# Nanobody variants against D-dopachrome decarboxylase

This site on D-dopachrome decarboxylase from Sarcopterygii poses a mixed chemical problem. It consists mostly of loops, where nonpolar methionine, proline and leucine side chains lie among charged residues and exposed backbone. A binder has to cover the greasy surfaces without leaving polar groups cut off from both water and hydrogen-bond partners.

Target sequence: MPFLDLESNLPAERFPEEFVKKLCSTAAQALGKPEERVNVSIRPGLPMLIGGSMTPCVQLLISSIGVVGTAEQNKGHSAKFFEFLTRELKLPEDRIILRFFPLETWQVGKKGTVMTFL

Starting nanobody (VHH) sequence: DVQLVESGGGLVQAGGSLRLSCAASGFTFSEYNMYWGRQAPGKGREWVSGIFNGGSFKAYAKSVKGRFTISRDNAKNTLYLQMNNLKPEDTALYYCARVGPSPDELMYWGQGTQVTVSS

The two are predicted to dock like this:
């Protein structure tokens, strides 16, 4: 179950419904997960610094049960997410940070319990 | 239409000062982070300074920190750059900018104002 949390100082109009759907599809393909299991949220218009600069930027947290547990896996994911973000947002690569966070089933709450028991 | 019109450039001797202005129109100025960039002859465009839409947070490139001060007057839709202790390497065309109004471009830049610092 992937979770994509995007933070940016770009304004909300740069993240229309089409962008959200494309990010969801891109994540499904990159992570090898069903698209209906990908969860996306966008937090635009934030005060942000990357590398001491206020210029347009994005930080994407990619959390998942499985598939983000190794450097080799994440290297492949990073290439795909960078290609997407540079293309869709017109951002230079030095204005993008990805973070990968492996989740265990007991770390994901759903239906009043954890995914371990679902 | 979004418009950004820079002014206040000119010729100045090293150690001198200039104040640049950027008159903004065609958008709600107080809702946007604003930026100064510059382009020296034969070089790419580089970031100089930025200011948050409320004016309380400011950031500077290392090469200008302590010498340049960005400010804004949201009531007058005007962005400023106070440049002190100017050096020959500050010679450039100076642009104000905001995030582009269309997804086809990241930044919208004004036409620029020339700053020339003689040694």
């Amino acid at each position: 179950m992937p979770f994509l949390d995007l933070e940016s100082n770009l304004p909300a109009e740069r993240f229309p419904e089409e962008f959200v759907k494309k990010l969801c599809s891109t994540a499904a393909q990159a992570l090898g997960k069903p698209e209906e299991r990908v969860n996306v949220s966008i937090r635009p218009g934030l005060p942000m610094l990357i590398g001491g600069s206020m210029t347009p930027c994005v930080q994407l947290l990619i959390s998942s049960i499985g598939v983000v547990g190794t450097a080799e896996q994440n290297k492949g994911h990073s290439a795909k997410f960078f290609e997407f973000l540079t293309r869709e947002l017109k951002l230079p690569e030095d204005r993008i940070i990805l973070r990968f966070f492996p989740l265990e089933t007991w770390q994901v709450g759903k239906k009043g319990t954890v995914m371990t028991f679902l | 239409d979004v418009q950004l019109v820079e002014s206040g450039g000119g010729l100045v001797q090293a150690g001198g000062s200039l104040r640049l202005s950027c008159a903004a129109s065609g958008f709600t100025f107080s809702e946007y982070n604003m930026y100064w960039g510059r382009q020296a002859p034969g070089k790419g465009r580089e970031w100089v300074s930025g200011i948050f839409n409320g004016g309380s947070f400011k950031a500077y490139a290392k090469s200008v920190k302590g010498r340049f001060t960005i400010s804004r007057d949201n009531a007058k839709n005007t962005l400023y750059l106070q440049m002190n202790n100017l050096k020959p390497e500050d010679t450039a065309l100076y642009y104000c900018a905001r995030v582009g109004p269309s997804p086809d471009e990241l930044m919208y830049w004004g036409q620029g104002t020339q700053v020339t610092v003689s040694s």

All structures and effects on binding described here are computed, not measured. Residues are numbered sequentially along each chain, without an antibody numbering scheme. Each variant makes one replacement in the current lead, which at first is the starting nanobody.

1. What does P103D do in the binder's CDR3? Result: It is predicted to weaken binding, so the starting design remains the lead. Pro103 only grazes the target's Arg14 and Lys90, and the aspartate variant cannot be placed with confidence. An acid might seem suited to those basic neighbors, but proline's rigid ring may matter more by shaping the loop.

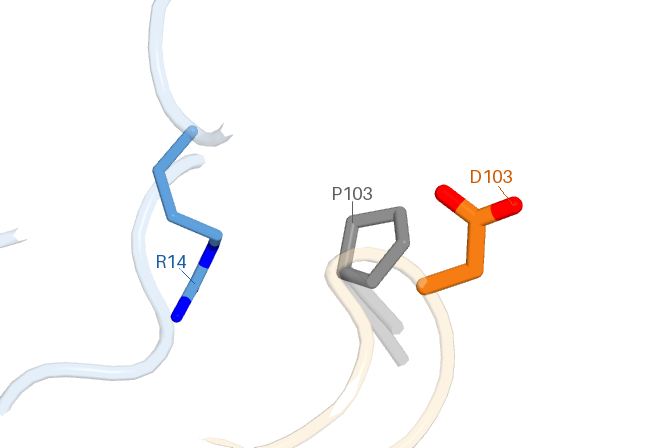
P103D beside target Arg14, with the old side chain in gray, the new one in orange and target residues in blue. Here and below, any dashes link polar atoms that lie close in one sampled model; a bond that most other predictions lack is treated as absent in the text.

2. How does V99Y, also in CDR3, fare? Result: The replacement is expected to hurt, and valine stays. Val99 rests against the target's Pro11, whereas tyrosine yields no reliable binding geometry. A compact nonpolar group probably fits this spot better than a long aromatic one.

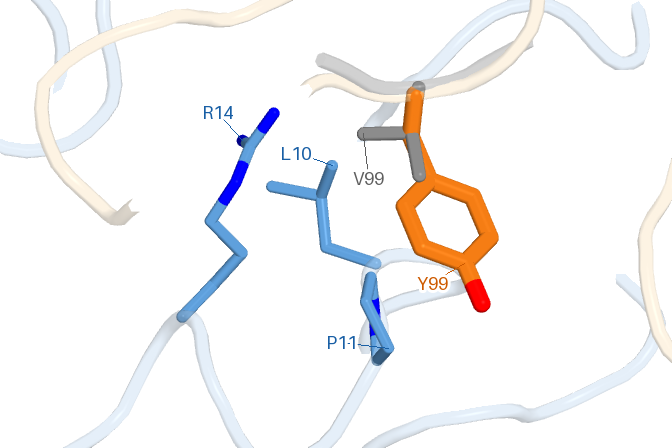
V99Y with target Leu10, Pro11 and Arg14.

3. What follows from enlarging a CDR3 hydrophobe with L106W? Result: The modelled interface deteriorates, and the variant is dropped. Leu106 lies against the target's Pro56 and Leu91. With tryptophan the complex is uncertain, perhaps because a broad, rigid indole cannot settle where the branched leucine does.

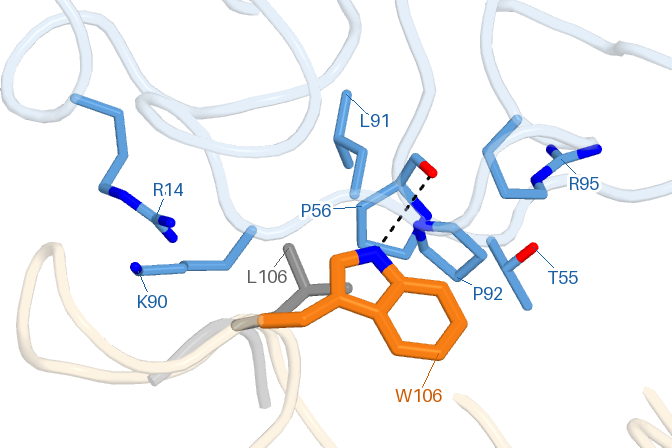
L106W among target residues including Pro56, Lys90, Leu91 and Pro92.

4. How does Y35Q in CDR1 affect the design? Result: It is predicted to impair binding, so tyrosine is retained. Tyr35 hydrogen-bonds to the backbone of target Met54 and packs against Met54 and Thr55. The glutamine variant has no dependable pose. Its amide can form hydrogen bonds too, so the missing ring is a plausible cause.

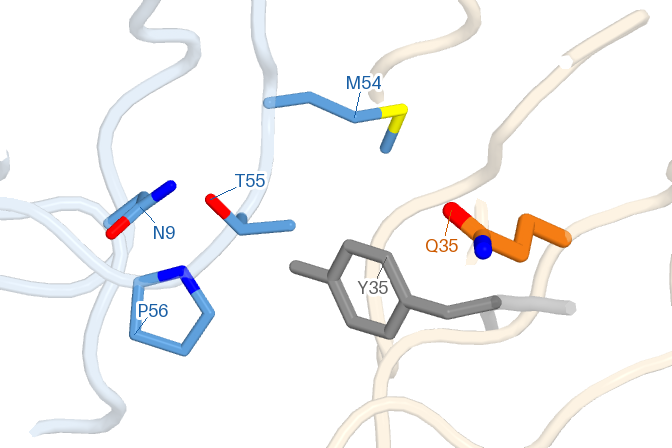
Y35Q with target Asn9, Met54, Thr55 and Pro56.

5. What happens when G100H adds a side chain in CDR3? Result: Binding is predicted to improve, and this variant becomes the current lead. Histidine keeps glycine's backbone hydrogen bond to target Arg14, while binder Phe52 takes over from Phe57 in contacting target Met54. These contacts do not clearly explain the gain, though replacing a flexible glycine may steady the loop.

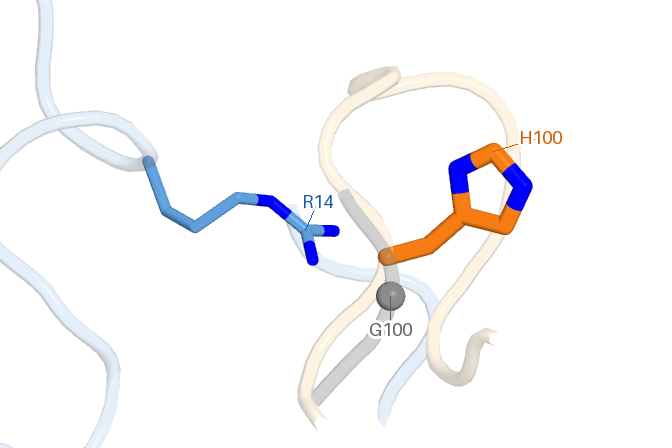
G100H beside target Arg14.

6. What is the effect of G50W in CDR2? Result: It is expected to reduce affinity sharply and is not kept. Gly50 sits just within reach of target Met54, and the tryptophan variant finds no convincing placement. There is probably too little room for so large a ring.

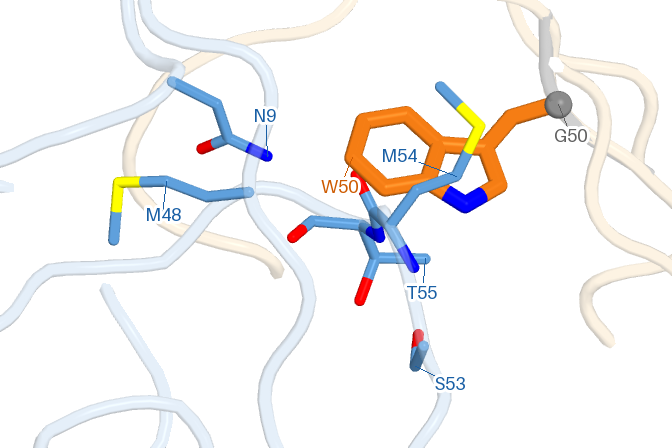
G50W overlaid on the earlier design's pose, with target Asn9, Met48, Ser53, Met54 and Thr55.

7. How does G50E fare at the same position? Result: The modelled interface deteriorates severely, so glycine stays. Its faint contact with target Met54 gives way to an uncertain complex. Burying a charge could be costly, but since both tryptophan and glutamate do badly, lack of space is the simpler inference.

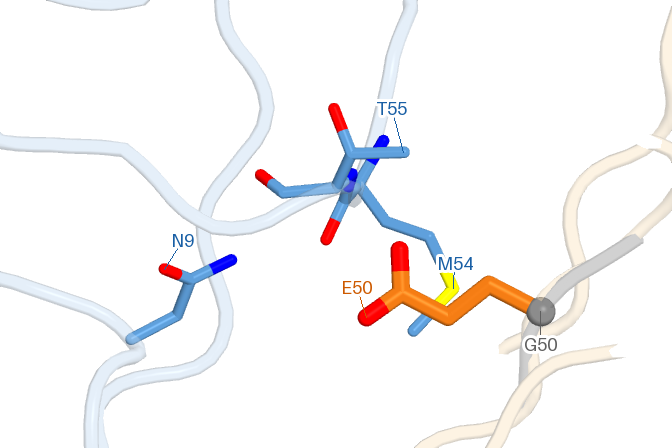
G50E overlaid on the earlier design's pose, with target Asn9, Met54 and Thr55.

8. What does R98Y do at the start of CDR3? Result: It is predicted to weaken binding greatly, leaving the lead unchanged. Arg98 only brushes target Glu13, too slight a contact to explain why the tyrosine variant cannot be reliably positioned. Arginine may offer longer-range attraction or support the binder's own loop.

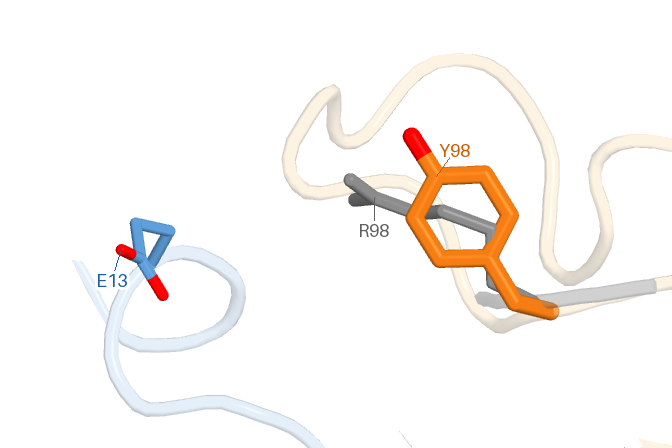
R98Y beside target Glu13.

9. What comes of P103E in CDR3? Result: This replacement is expected to hurt badly and is set aside. In the current lead, Pro103 skims the target's Arg14, Glu88 and Lys90, while glutamate gives no trustworthy arrangement. Both acids tried here lose ground, which could reflect the loss of proline's backbone constraint, an unwelcome negative charge, or both.

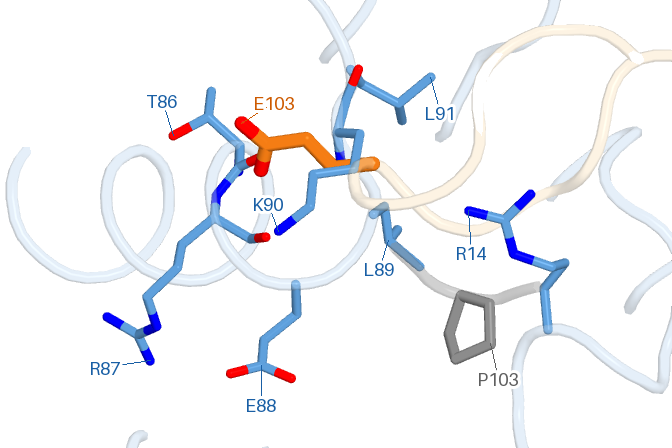
P103E overlaid on the earlier design's pose, with target Arg14 and the stretch from Thr86 to Leu91.

10. How does the design respond to N33I in CDR1? Result: The replacement is predicted to strengthen binding greatly, making N33I+G100H the current lead. Asn33 packs against target Met54, and isoleucine reaches both Met54 and Asn9. Nearby, binder Phe52 trades target Met54 for Leu46, and binder Phe57 gains target Pro47 and Met54. The branched nonpolar side chain may fill this space better and help seat the neighboring rings.

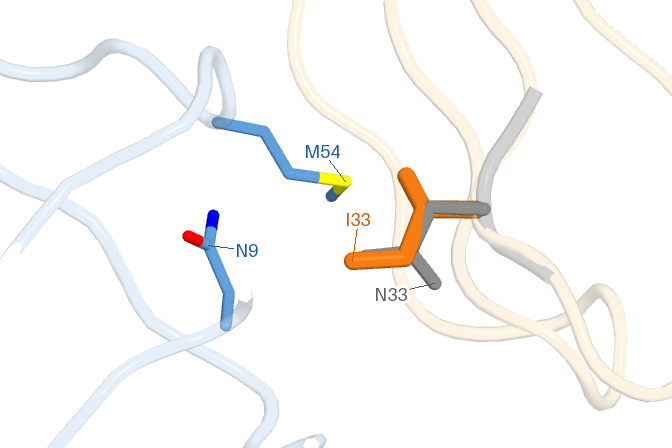
N33I with target Asn9 and Met54.

11. What does adding a hydroxyl through F57Y do in CDR2? Result: It is predicted to impair binding severely, so phenylalanine remains. Phe57 covers a nonpolar patch formed by target Pro47, Met48, Leu49 and Met54. The tyrosine variant's placement is unresolved, possibly because the hydroxyl crowds the patch or would be buried without a partner.

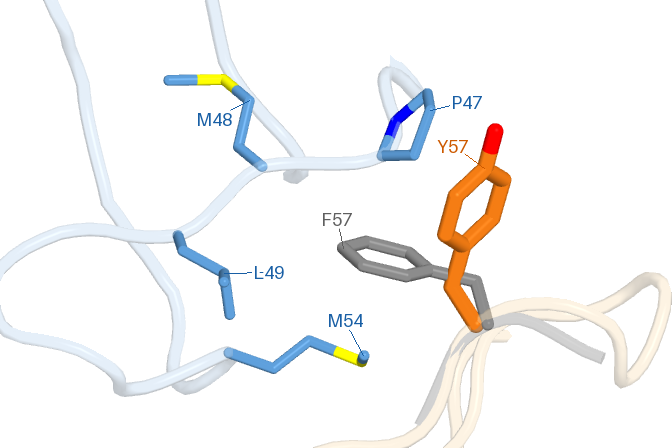
F57Y overlaid on the earlier design's pose, with target Pro47, Met48, Leu49 and Met54.

12. How does F52T, also in CDR2, turn out? Result: Affinity is expected to fall steeply, and the lead stands. Phe52 lies along target Gly45, Leu46 and Pro47, but threonine leaves the binding mode in doubt. A short, polar side chain probably cannot cover that stretch of loop.

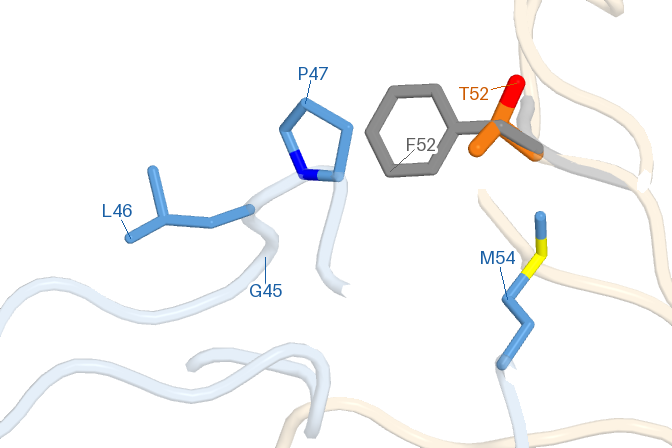
F52T overlaid on the earlier design's pose, with target Gly45, Leu46, Pro47 and Met54.

13. What about the nonpolar alternative, F52V? Result: It too is predicted to weaken binding greatly and is discarded. No well-defined interface replaces the ring's contacts with target Gly45, Leu46 and Pro47. Valine resembles threonine in shape but has no hydroxyl, so the shared problem appears to be the loss of a large, flat surface.

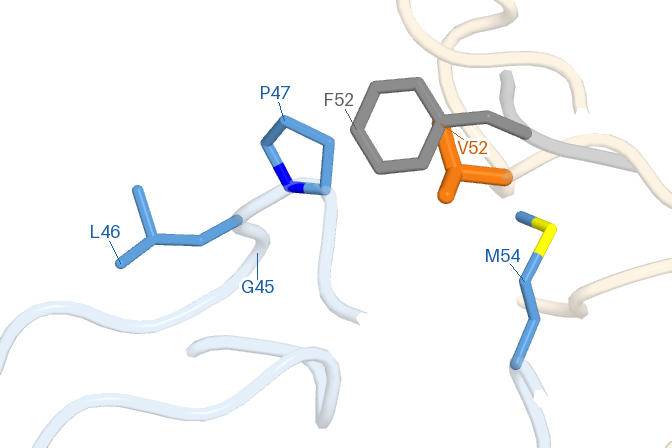
F52V with target Gly45, Leu46, Pro47 and Met54.

14. What does Y35H do in CDR1? Result: Predicted binding is about the same, and the lead keeps tyrosine. Histidine still packs against target Met54 but loses the hydrogen bond to its backbone and the Thr55 contact. Binder Trp47 and Leu106 pick up target Met54 and Lys90 respectively, while binder Val99 loses target Leu10. Set beside the glutamine result on an earlier lead, this suggests that a ring matters more here than the hydrogen bond.

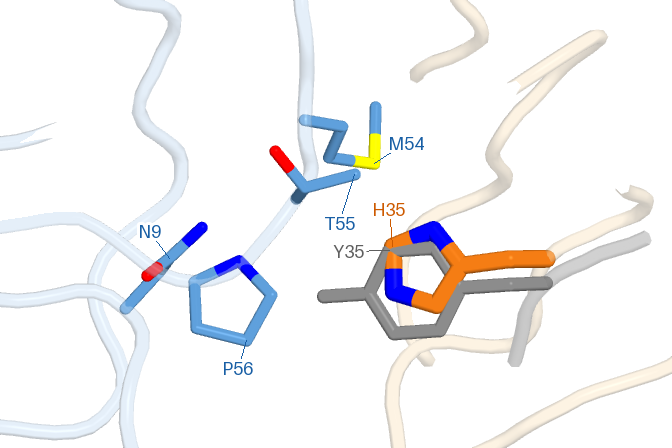
Y35H with target Asn9, Met54, Thr55 and Pro56.

15. How does K58Y in CDR2 compare with the current lead? Result: It is expected neither to help nor to hurt appreciably, and is not carried forward. Lysine and tyrosine alike make only glancing contact with target Met54, and binder Ile33 loses its packing on that residue. Position 58 seems to contribute little directly.

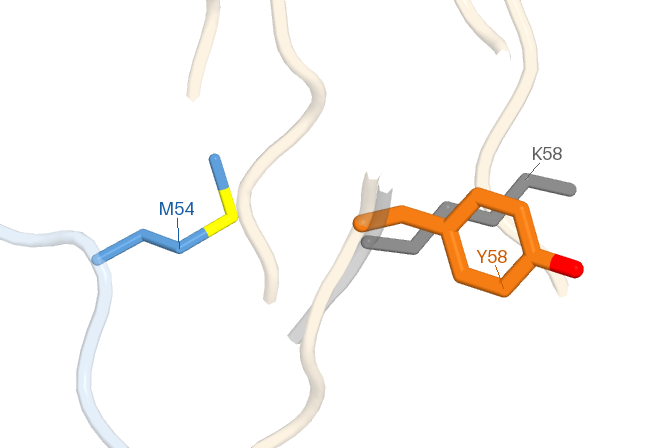
K58Y beside target Met54.

16. What is the effect of Y32T in CDR1? Result: The replacement is expected to enhance affinity and joins the current lead. Tyr32 packs against target Pro11 and hydrogen-bonds to Glu13, whereas threonine makes no lasting target contact. Binder Ile33 also loses touch with target Met54. The contacts, which show only losses, do not explain the improvement.

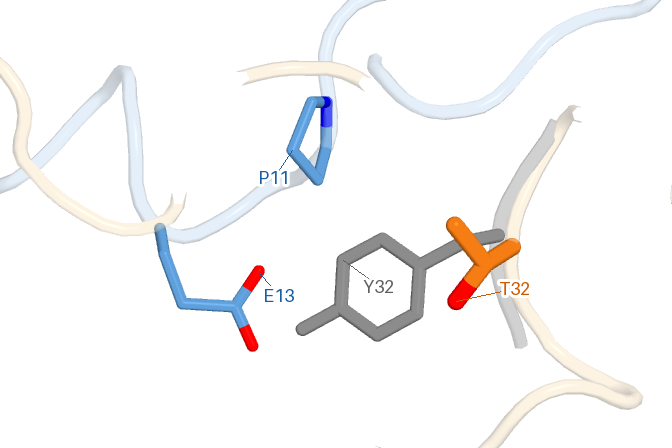
Y32T with target Pro11 and Glu13.

The best design overall is Y32T+N33I+G100H. Its interface is modelled with confidence, and it is predicted to bind far better than the starting nanobody.

Final sequence: DVQLVESGGGLVQAGGSLRLSCAASGFTFSETIMYWGRQAPGKGREWVSGIFNGGSFKAYAKSVKGRFTISRDNAKNTLYLQMNNLKPEDTALYYCARVHPSPDELMYWGQGTQVTVSS

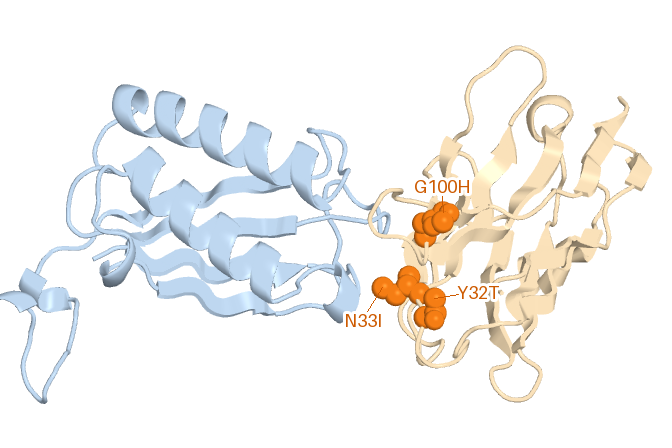
The whole final complex, with the target in pale blue, the binder in pale orange and the side chains that differ from the start as orange spheres.

The predictions favor a binder that covers the target's loop from Gly45 to Pro56 with closely fitted, largely nonpolar side chains. Binder Phe52 and Phe57 are central to this, supported by a ring at position 35 (tyrosine or histidine) and by isoleucine at 33, which meets target Asn9. Binder Trp47, Ala59 and Met107 also contact the loop, though no variant tests them.

In CDR3, the predictions favor aliphatic side chains of moderate size, with Val99 against target Leu10 and Pro11, and Leu106 against target Pro56 and Leu91. Target Arg14 is held by the backbone of binder His100, Ser102 and Glu105. Histidine is preferred to glycine at 100, and in CDR1 threonine is preferred to tyrosine at 32, although neither adds a direct contact.

The replacements to avoid, on these predictions, are bulky aromatics at 99 and 106, small side chains at 52, a ring hydroxyl at 57, glutamine at 35 and acids in place of Pro103. Binder Gly50 and Arg98 are also best kept: like Pro103, they hardly touch the target, yet every replacement tried there is predicted to weaken binding.